# Shaping a Minibinder for a PqqD Family Protein

The surface covered here, on a PqqD family protein from Citromicrobium, combined the faces of several β-strands with a connecting loop and part of a helix. Greasy side chains (leucine, methionine, isoleucine, tyrosine) lay beside small serines, and charged residues of both signs sat among them. The binder was a 92-residue minibinder that met this surface with a short N-terminal strand and three helices.

Target sequence: MGFSMVAEDAVIAREESALSSQVEDRVMIMNIDTGTYYEIDKSAARIWDMLEEPKSFGEICDTLCKAYEVERSQCGSDTSRFVEEMKDLGLLRVDS

Starting binder sequence: MIKSFDDVIDKLEDDLSEEYKEYLKSQREELKEFVLMFEGSEEFKEYFKKLSDFFDKLESGTESIEDLIEELRELMKDASEALKEVRKERKQ

In silico complex, binder last:
């Protein structure tokens, strides 16, 4: 029995205020509303790249599980935590 | 891992002055305008690449604190100069 912070059918999208550029295998992001810069690492950049278009939480997890050959519950937990952190920074939105 | 600009400034050695740290943080609004003005451009991409390289140098600890501070100063100057050129053109 698991407890997810993000619903499977929740739609995840980049905030319009989050402007980014790919640098090597990392991504630099600025929140235009707060004026703060962020750098995210390779694994987080993979999720960011997937969100060039809005995607459901389940779609993100399915893709990551397949790519990294990890348990779905682990993928869901790690992805959910990342999505919530980015939402708190104003870089992603979650529509459920 | 998520890193922020303010965290980077705070990690610089507490050796020079809090006044300078506050000056660097106060430049945030000018950088915001630069990003908005140049979004999607080659200048925007080059700036973020330089900022990423700066983060790597800071984490590696291979450069002196004086060199890192000067590099950060130049990044702020580049953004400020780009904005001045746009503002000058808008007055013509």
């Amino acid at each position: 029995m698991g407890f997810s912070m993000v619903a499977e059918d929740a739609v995840i999208a980049r905030e319009e205020s989050a402007l980014s550029s790919q640098v090597e295998d990392r991504v630099m992001i600025m929140n235009i509303d707060t004026g703060t810069y962020y750098e995210i690492d390779k694994s987080a950049a993979r999720i960011w790249d997937m969100l060039e278009e809005p995607k459901s939480f389940g779609e993100i997890c399915d893709t990551l599980c397949k790519a990294y050959e990890v348990e779905r519950s682990q993928c869901g937990s790690d992805t959910s935590r990342f999505v919530e952190e980015m939402k708190d920074l104003g870089l992603l939105r979650v529509d459920s | 891992m998520i890193k922020s600009f303010d965290d980077v400034i705070d990690k610089l050695e507490d050796d020079l002055s809090e006044e300078y740290k506050e000056y660097l943080k106060s430049q945030r609004e000018e950088l915001k305008e630069f990003v908005l003005m140049f979004e999607g451009s080659e200048e925007f991409k080059e700036y973020f690449k330089k900022l990423s390289d700066f983060f790597d140098k800071l984490e590696s600890g291979t450069e002196s604190i004086e060199d890192l501070i000067e590099e950060l100063r130049e990044l702020m100057k580049d953004a400020s100069e780009a904005l001045k050129e746009v503002r000058k053109e808008r007055k013509q």

The structures and the changes in binding were all computed by a model judging predicted interfaces; none was measured. Each mutant below was compared with the baseline, meaning the best design up to that point.

## Arg28→His + Glu39→Ala + Lys45→Leu + Asp56→Phe

In the starting design, the binder's Arg28 (helix 2) lay against the target's Gly35, and Glu39, in the loop after that helix, lay against Leu19. Lys45 (helix 3) only grazed Ser21. Asp56, further along helix 3, formed a salt bridge with the target's Arg26, although the target's like-charged Glu39 was also close.

Following these four mutations, the binder was predicted to bind the target more weakly, so the baseline stayed. The new side chains were not placed reliably. Phenylalanine cannot form the salt bridge that Asp56 made, which may have contributed, but the four effects cannot be separated.

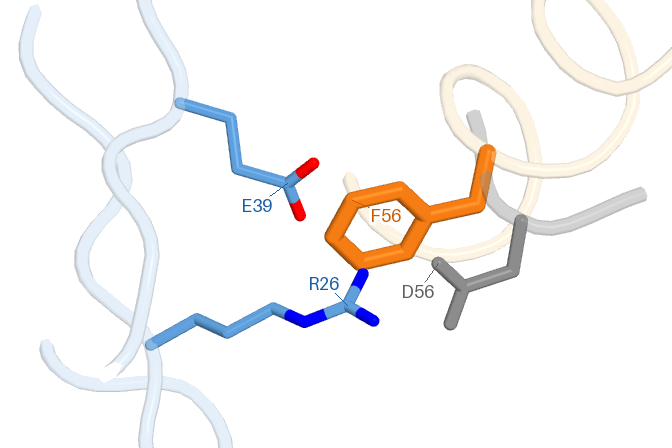
Asp56→Phe near the target's Arg26 and Glu39, with the old side chain in gray, the new one in orange and the target's residues in blue. Each close-up shows one of several predicted models, with close polar atoms joined by dashes; the text follows the consensus of the predictions, so the two can differ.

## Val35→Leu

Val35, on helix 2 of the binder, nestled against the target's Leu19 and Met30.

Once Val35→Leu was adopted, the binder was predicted to bind the target more tightly, and this mutant became the baseline. Leu35 kept Met30 but gave up Leu19, while the binder's Phe5 gained contacts with Met28, Tyr38 and Glu39. Leucine's longer greasy side chain probably suited the spot beside Met30 better.

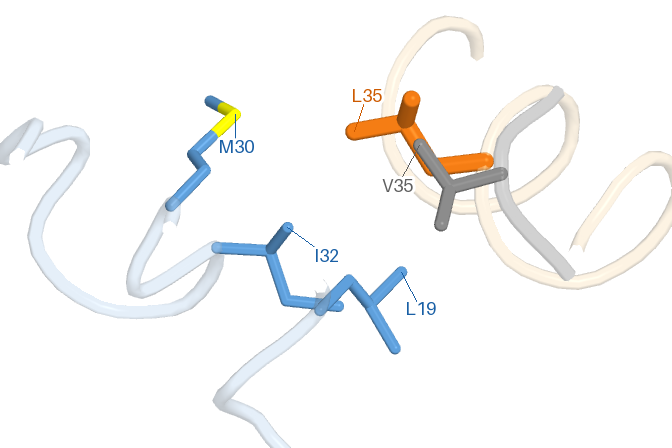
Val35→Leu near the target's Leu19, Met30 and Ile32.

## Glu39→Met

The binder's Glu39, in the loop after helix 2, rested against the target's Leu19.

In the Glu39→Met mutant, the predicted interaction with the target was greatly weakened, and the baseline was kept. Met39 actually touched more of the target: Leu19, Ser21 and Ile29. Phe5, however, lost its contacts with Met28, Tyr38 and Glu39. The local contacts alone do not explain so large a drop.

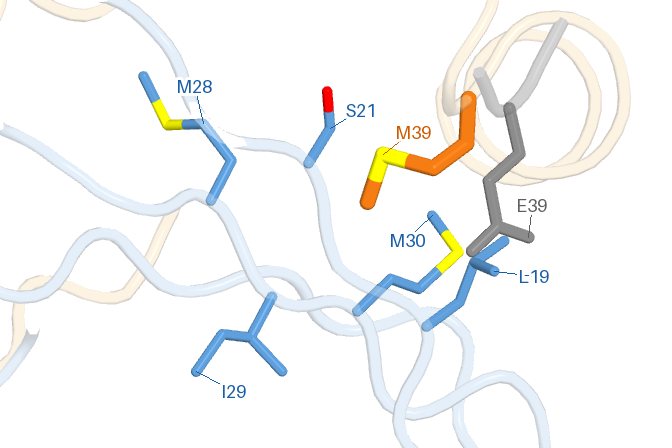
Glu39→Met near the target's Leu19, Ser21, Met28, Ile29 and Met30.

## Phe44→Ala

Phe44, on the binder's helix 3, covered the target's Leu19, Ser20 and Ser21.

If the baseline were edited by Phe44→Ala, it was predicted to bind the target far less strongly, so the mutation was dropped. The model gave no dependable placement for Ala44. The likely reason is size: alanine is too small to replace the surface a phenylalanine ring covers.

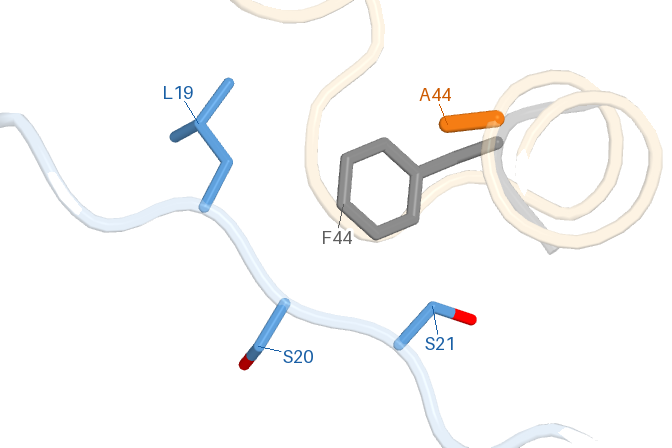
Phe44→Ala near the target's Leu19, Ser20 and Ser21.

## Tyr47→His

Tyr47, also on helix 3, made only marginal contact with the target's Tyr37.

Predicted affinity after Tyr47→His stood far above that of the baseline, and this mutant took its place. His47 formed a hydrogen bond with Tyr37. Elsewhere, the binder's Leu31 and Phe48 now touched Tyr37 and Arg28 reached Gly35, while Lys32 lost a salt bridge with Asp33. The new polar contact with Tyr37 plausibly helped.

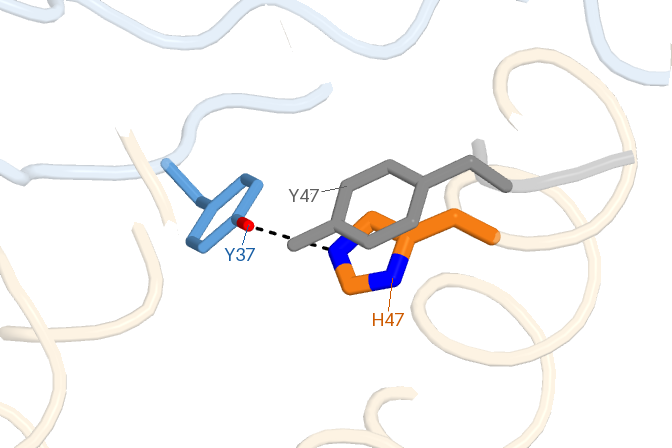
Tyr47→His near the target's Tyr37.

## Met1→His + Ile2→Met + Phe48→Tyr + Phe55→Asn

Met1, in the binder's N-terminal loop, paired backbone to backbone with the target's Asp41 and touched Ala44 and Phe82. Ile2, on the short strand, sat among Tyr38, Ile40, Phe82, Glu85, Met86 and Leu89. On helix 3, Phe48 covered Ser21, Met28, Ile29, Met30 and Tyr37, and Phe55 lay against the target's Glu39.

Binding to the target was examined for this four-mutation mutant, and the predicted result was a large loss relative to the baseline, which stayed in place. None of the new side chains had a reliable position. Several greasy contacts were altered at once, so the loss cannot be assigned to any one of them.

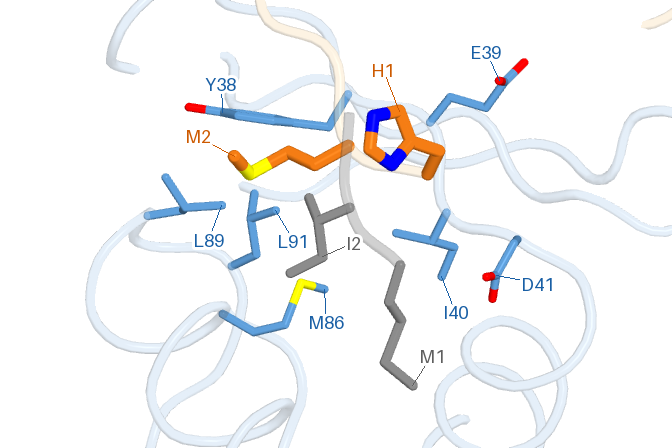
Met1→His and Ile2→Met near the target's Tyr38, Glu39, Ile40, Asp41, Met86, Leu89 and Leu91.

## Phe48→Tyr

This mutant tested the helix 3 change alone, at the same Phe48 lying over Ser21, Met28, Ile29, Met30 and Tyr37.

Following Phe48→Tyr, the binder was predicted to bind the target far more weakly, and the baseline was unchanged. This single mutation was therefore costly by itself. Tyr48 had no trustworthy placement, but the added hydroxyl probably fit poorly in such greasy surroundings.

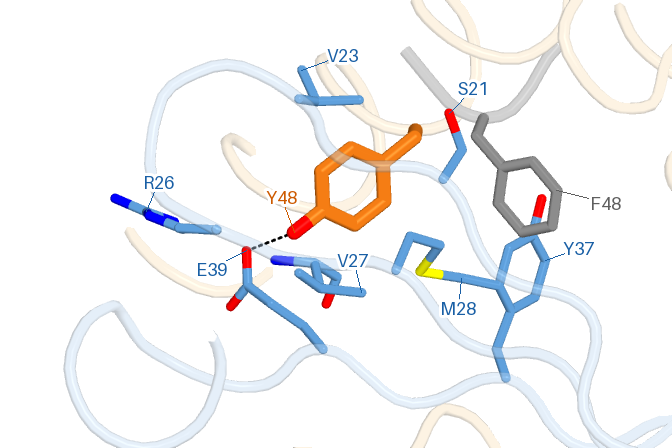
Phe48→Tyr near the target's Ser21, Val23, Arg26, Val27, Met28, Tyr37 and Glu39.

## Phe5→Tyr

Phe5, at the start of the binder's helix 1, lay against the target's Met28 and Tyr37 and also shared a backbone-to-backbone hydrogen bond with Tyr37.

Once Phe5→Tyr was introduced, the binder was predicted to bind the target more loosely, so the baseline kept Phe5. Tyr5 retained both interactions with Tyr37 but lost Met28, and the hydrogen bond from His47 to Tyr37 disappeared. A more polar ring was probably less at home beside methionine.

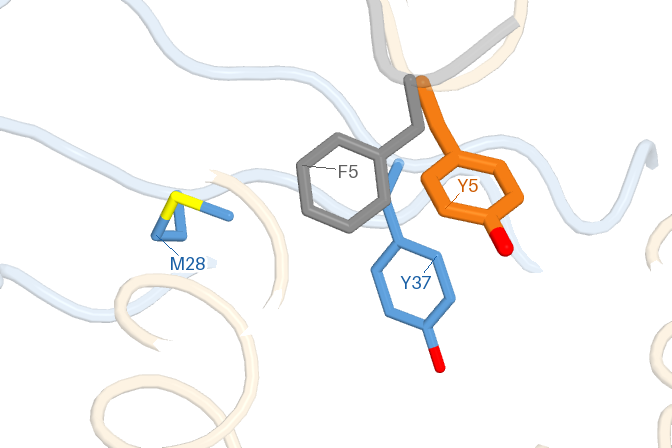
Phe5→Tyr near the target's Met28 and Tyr37.

## Lys32→Phe

Lys32, on helix 2 of the binder, lay along the target's Ile32.

In the Lys32→Phe mutant, the predicted interaction with the target was greatly weakened, and the mutation was not kept. The position of Phe32 was uncertain. Losing lysine's positive charge near the target's Asp33 may have mattered, but the contacts do not settle it.

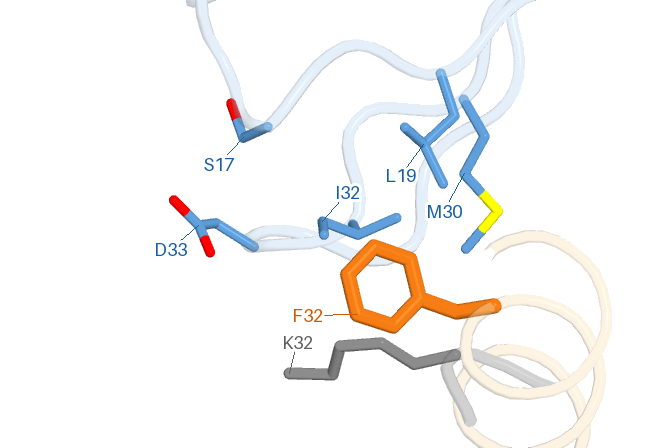
Lys32→Phe near the target's Ser17, Leu19, Met30, Ile32 and Asp33.

## Lys3→Glu

Lys3, on the binder's N-terminal strand, made a salt bridge with the target's Glu39 and a backbone-to-backbone hydrogen bond with the same residue.

If the baseline were edited by Lys3→Glu, it was predicted to bind the target far less strongly, so Lys3 remained. Both interactions with Glu39 vanished, leaving only slight contact with Tyr37 and Tyr38. The natural inference is charge repulsion, since the mutation set one glutamate against another.

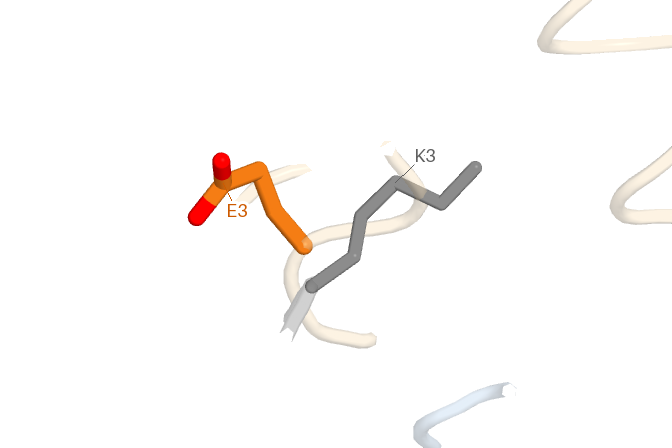
Lys3→Glu on the binder's N-terminal strand, with no target residue close enough to be drawn.

## Leu31→Tyr

Leu31, on helix 2, touched the target's Met30 and Tyr37.

Predicted affinity after Leu31→Tyr stood below that of the baseline, which was retained. Tyr31 still met Met30 but lost Tyr37. Arg28 and Phe48 also lost contacts, as did His47 its hydrogen bond, although Phe55 gained Tyr37. The bulkier, more polar tyrosine probably disturbed a close fit.

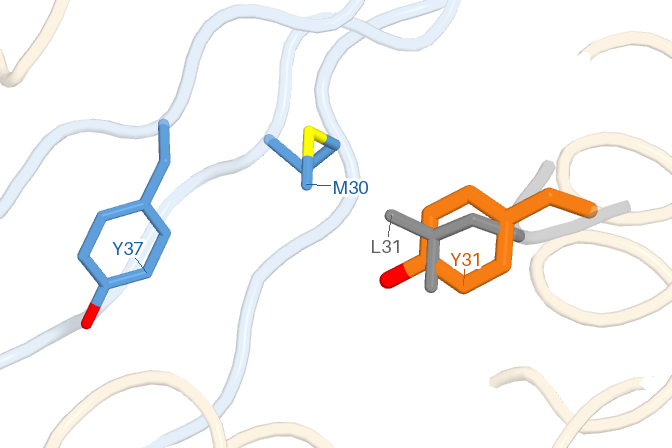
Leu31→Tyr near the target's Met30 and Tyr37.

## Phe55→Leu

Phe55, near the end of the contacting part of helix 3, lay against the target's Glu39.

Binding to the target was examined for the Phe55→Leu mutant, and the predicted result was a large loss relative to the baseline, so Phe55 was kept. Leu55 made only faint contact with Met28 and Glu39. The smaller, non-aromatic side chain probably covered too little of the surface.

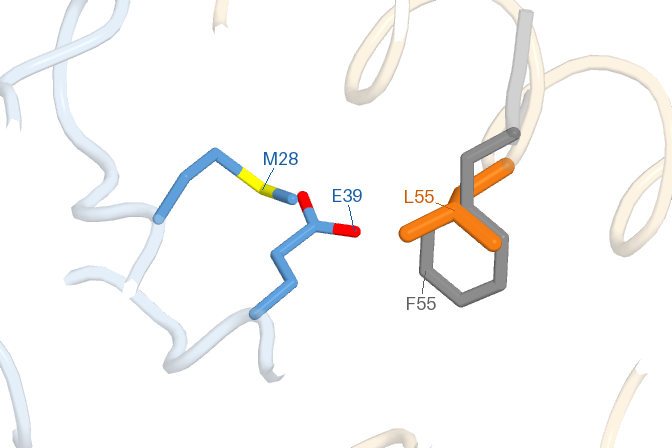
Phe55→Leu near the target's Met28 and Glu39.

## Leu35→Val + Glu39→Ala + Lys45→Asn + Ser52→Arg

Leu35 touched the target's Met30, while the binder's Glu39 and Lys45 only brushed Leu19 and Ser21. Ser52, on helix 3, sat against Val23 and Met28 and formed a hydrogen bond with the target's Glu39.

Following these four mutations, the binder was predicted to bind the target far more weakly, and the baseline held. The new side chains could not be placed with confidence. Shortening Leu35 may have hurt, but the combination does not show how much each mutation contributed.

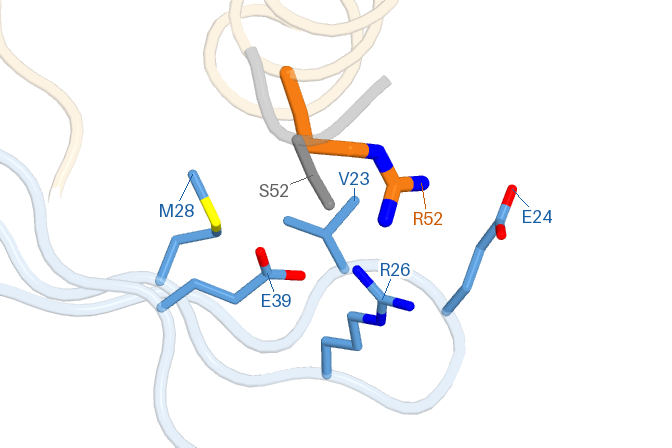
Ser52→Arg near the target's Val23, Glu24, Arg26, Met28 and Glu39.

## Leu35→Ile

Leu35, on helix 2, again began in contact with the target's Met30.

Once Leu35→Ile was introduced, the binder was predicted to bind the target much more loosely, so leucine stayed. Ile35 touched both Leu19 and Met30, so a count of neighbors does not explain the loss. Isoleucine is as greasy as leucine but branches differently, so shape is the likelier cause.

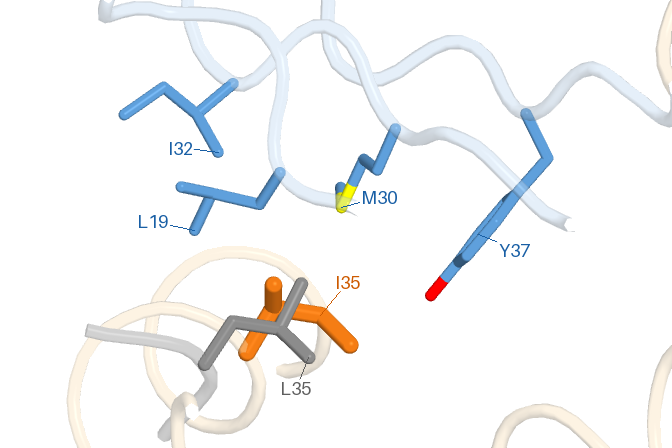
Leu35→Ile near the target's Leu19, Met30, Ile32 and Tyr37.

## Met1→His

Here the N-terminal change stood alone. Met1 paired with the target's Asp41 through its backbone and touched Ala44 and Phe82.

In the Met1→His mutant, the predicted interaction with the target was preserved at about the same strength, and the baseline was left as it was. His1 kept the backbone pairing and added a hydrogen bond to Asp41, but lost Ala44 and Phe82. The polar gain may have offset the greasy loss.

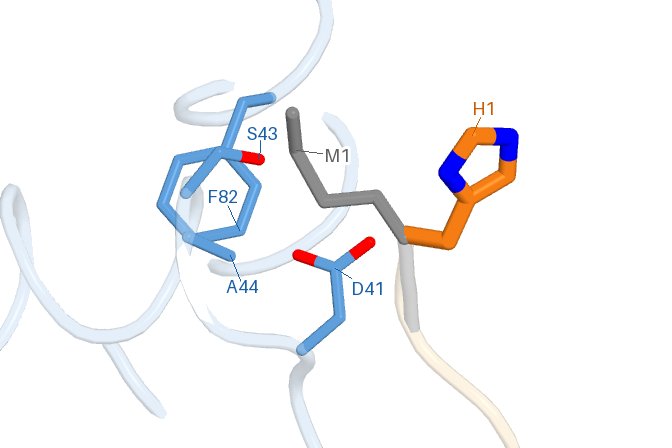
Met1→His near the target's Asp41, Ser43, Ala44 and Phe82.

## Met1→Pro + Lys3→Arg + Tyr20→Phe + Leu51→Ile

Met1 and Lys3 began with the contacts already described, to Asp41, Ala44 and Phe82 and to Glu39. Tyr20, on helix 2, had no steady contact with the target. Leu51, on helix 3, touched Met28 and Tyr37.

If the baseline were edited by these four mutations, it was predicted to bind the target more strongly, and the mutant became the new baseline. Pro1 kept only the backbone pairing with Asp41. Arg3 kept its pairing and salt bridge with Glu39 and lay more fully against it, though near the like-charged Arg26. Ile51 kept both contacts, and Phe20 still had none. The stronger engagement of Glu39 may have helped, but the gain belongs to the set.

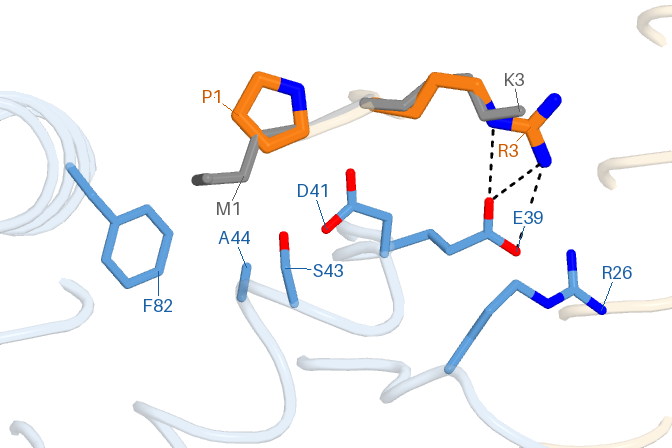
Met1→Pro and Lys3→Arg near the target's Arg26, Glu39, Asp41, Ser43, Ala44 and Phe82.

## The final design

This last mutant was the best design overall, and its predicted binding was far stronger than that of the starting binder.

Final binder sequence: PIRSFDDVIDKLEDDLSEEFKEYLKSQREELKEFLLMFEGSEEFKEHFKKISDFFDKLESGTESIEDLIEELRELMKDASEALKEVRKERKQ

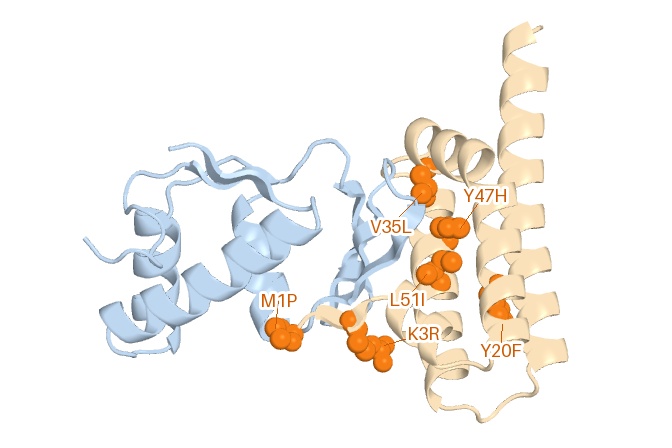
The whole final complex, with the target in pale blue, the binder in pale orange and the side chains that differ from the start as orange spheres.

## What this target wants from a binder

The predictions favored aromatic side chains on helix 3: phenylalanine at 44, 48 and 55, where alanine, tyrosine and leucine respectively were each costly. Phe5 was also preferred to tyrosine. At position 47, histidine, with its hydrogen bond to the target's Tyr37, was strongly favored over tyrosine.

Helix 2 called for leucine at 31 and 35. Position 35 was particular about shape, since neither valine nor isoleucine matched leucine when tested singly. Lysine was preferred to phenylalanine at 32.

Position 3 needed a positive charge facing the target's Glu39. Glutamate there was best avoided; arginine was acceptable and perhaps better than lysine, though it was tested only alongside other changes. Position 1 tolerated histidine, and proline appeared only within a favorable set.

The binder's Glu39 was best not replaced by methionine, even though methionine touched more of the target. Keeping Asp56 opposite the target's Arg26 also seemed sensible, but its replacement was never tested alone. On this surface, the predictions rewarded fitting shape and charge more than adding contacts.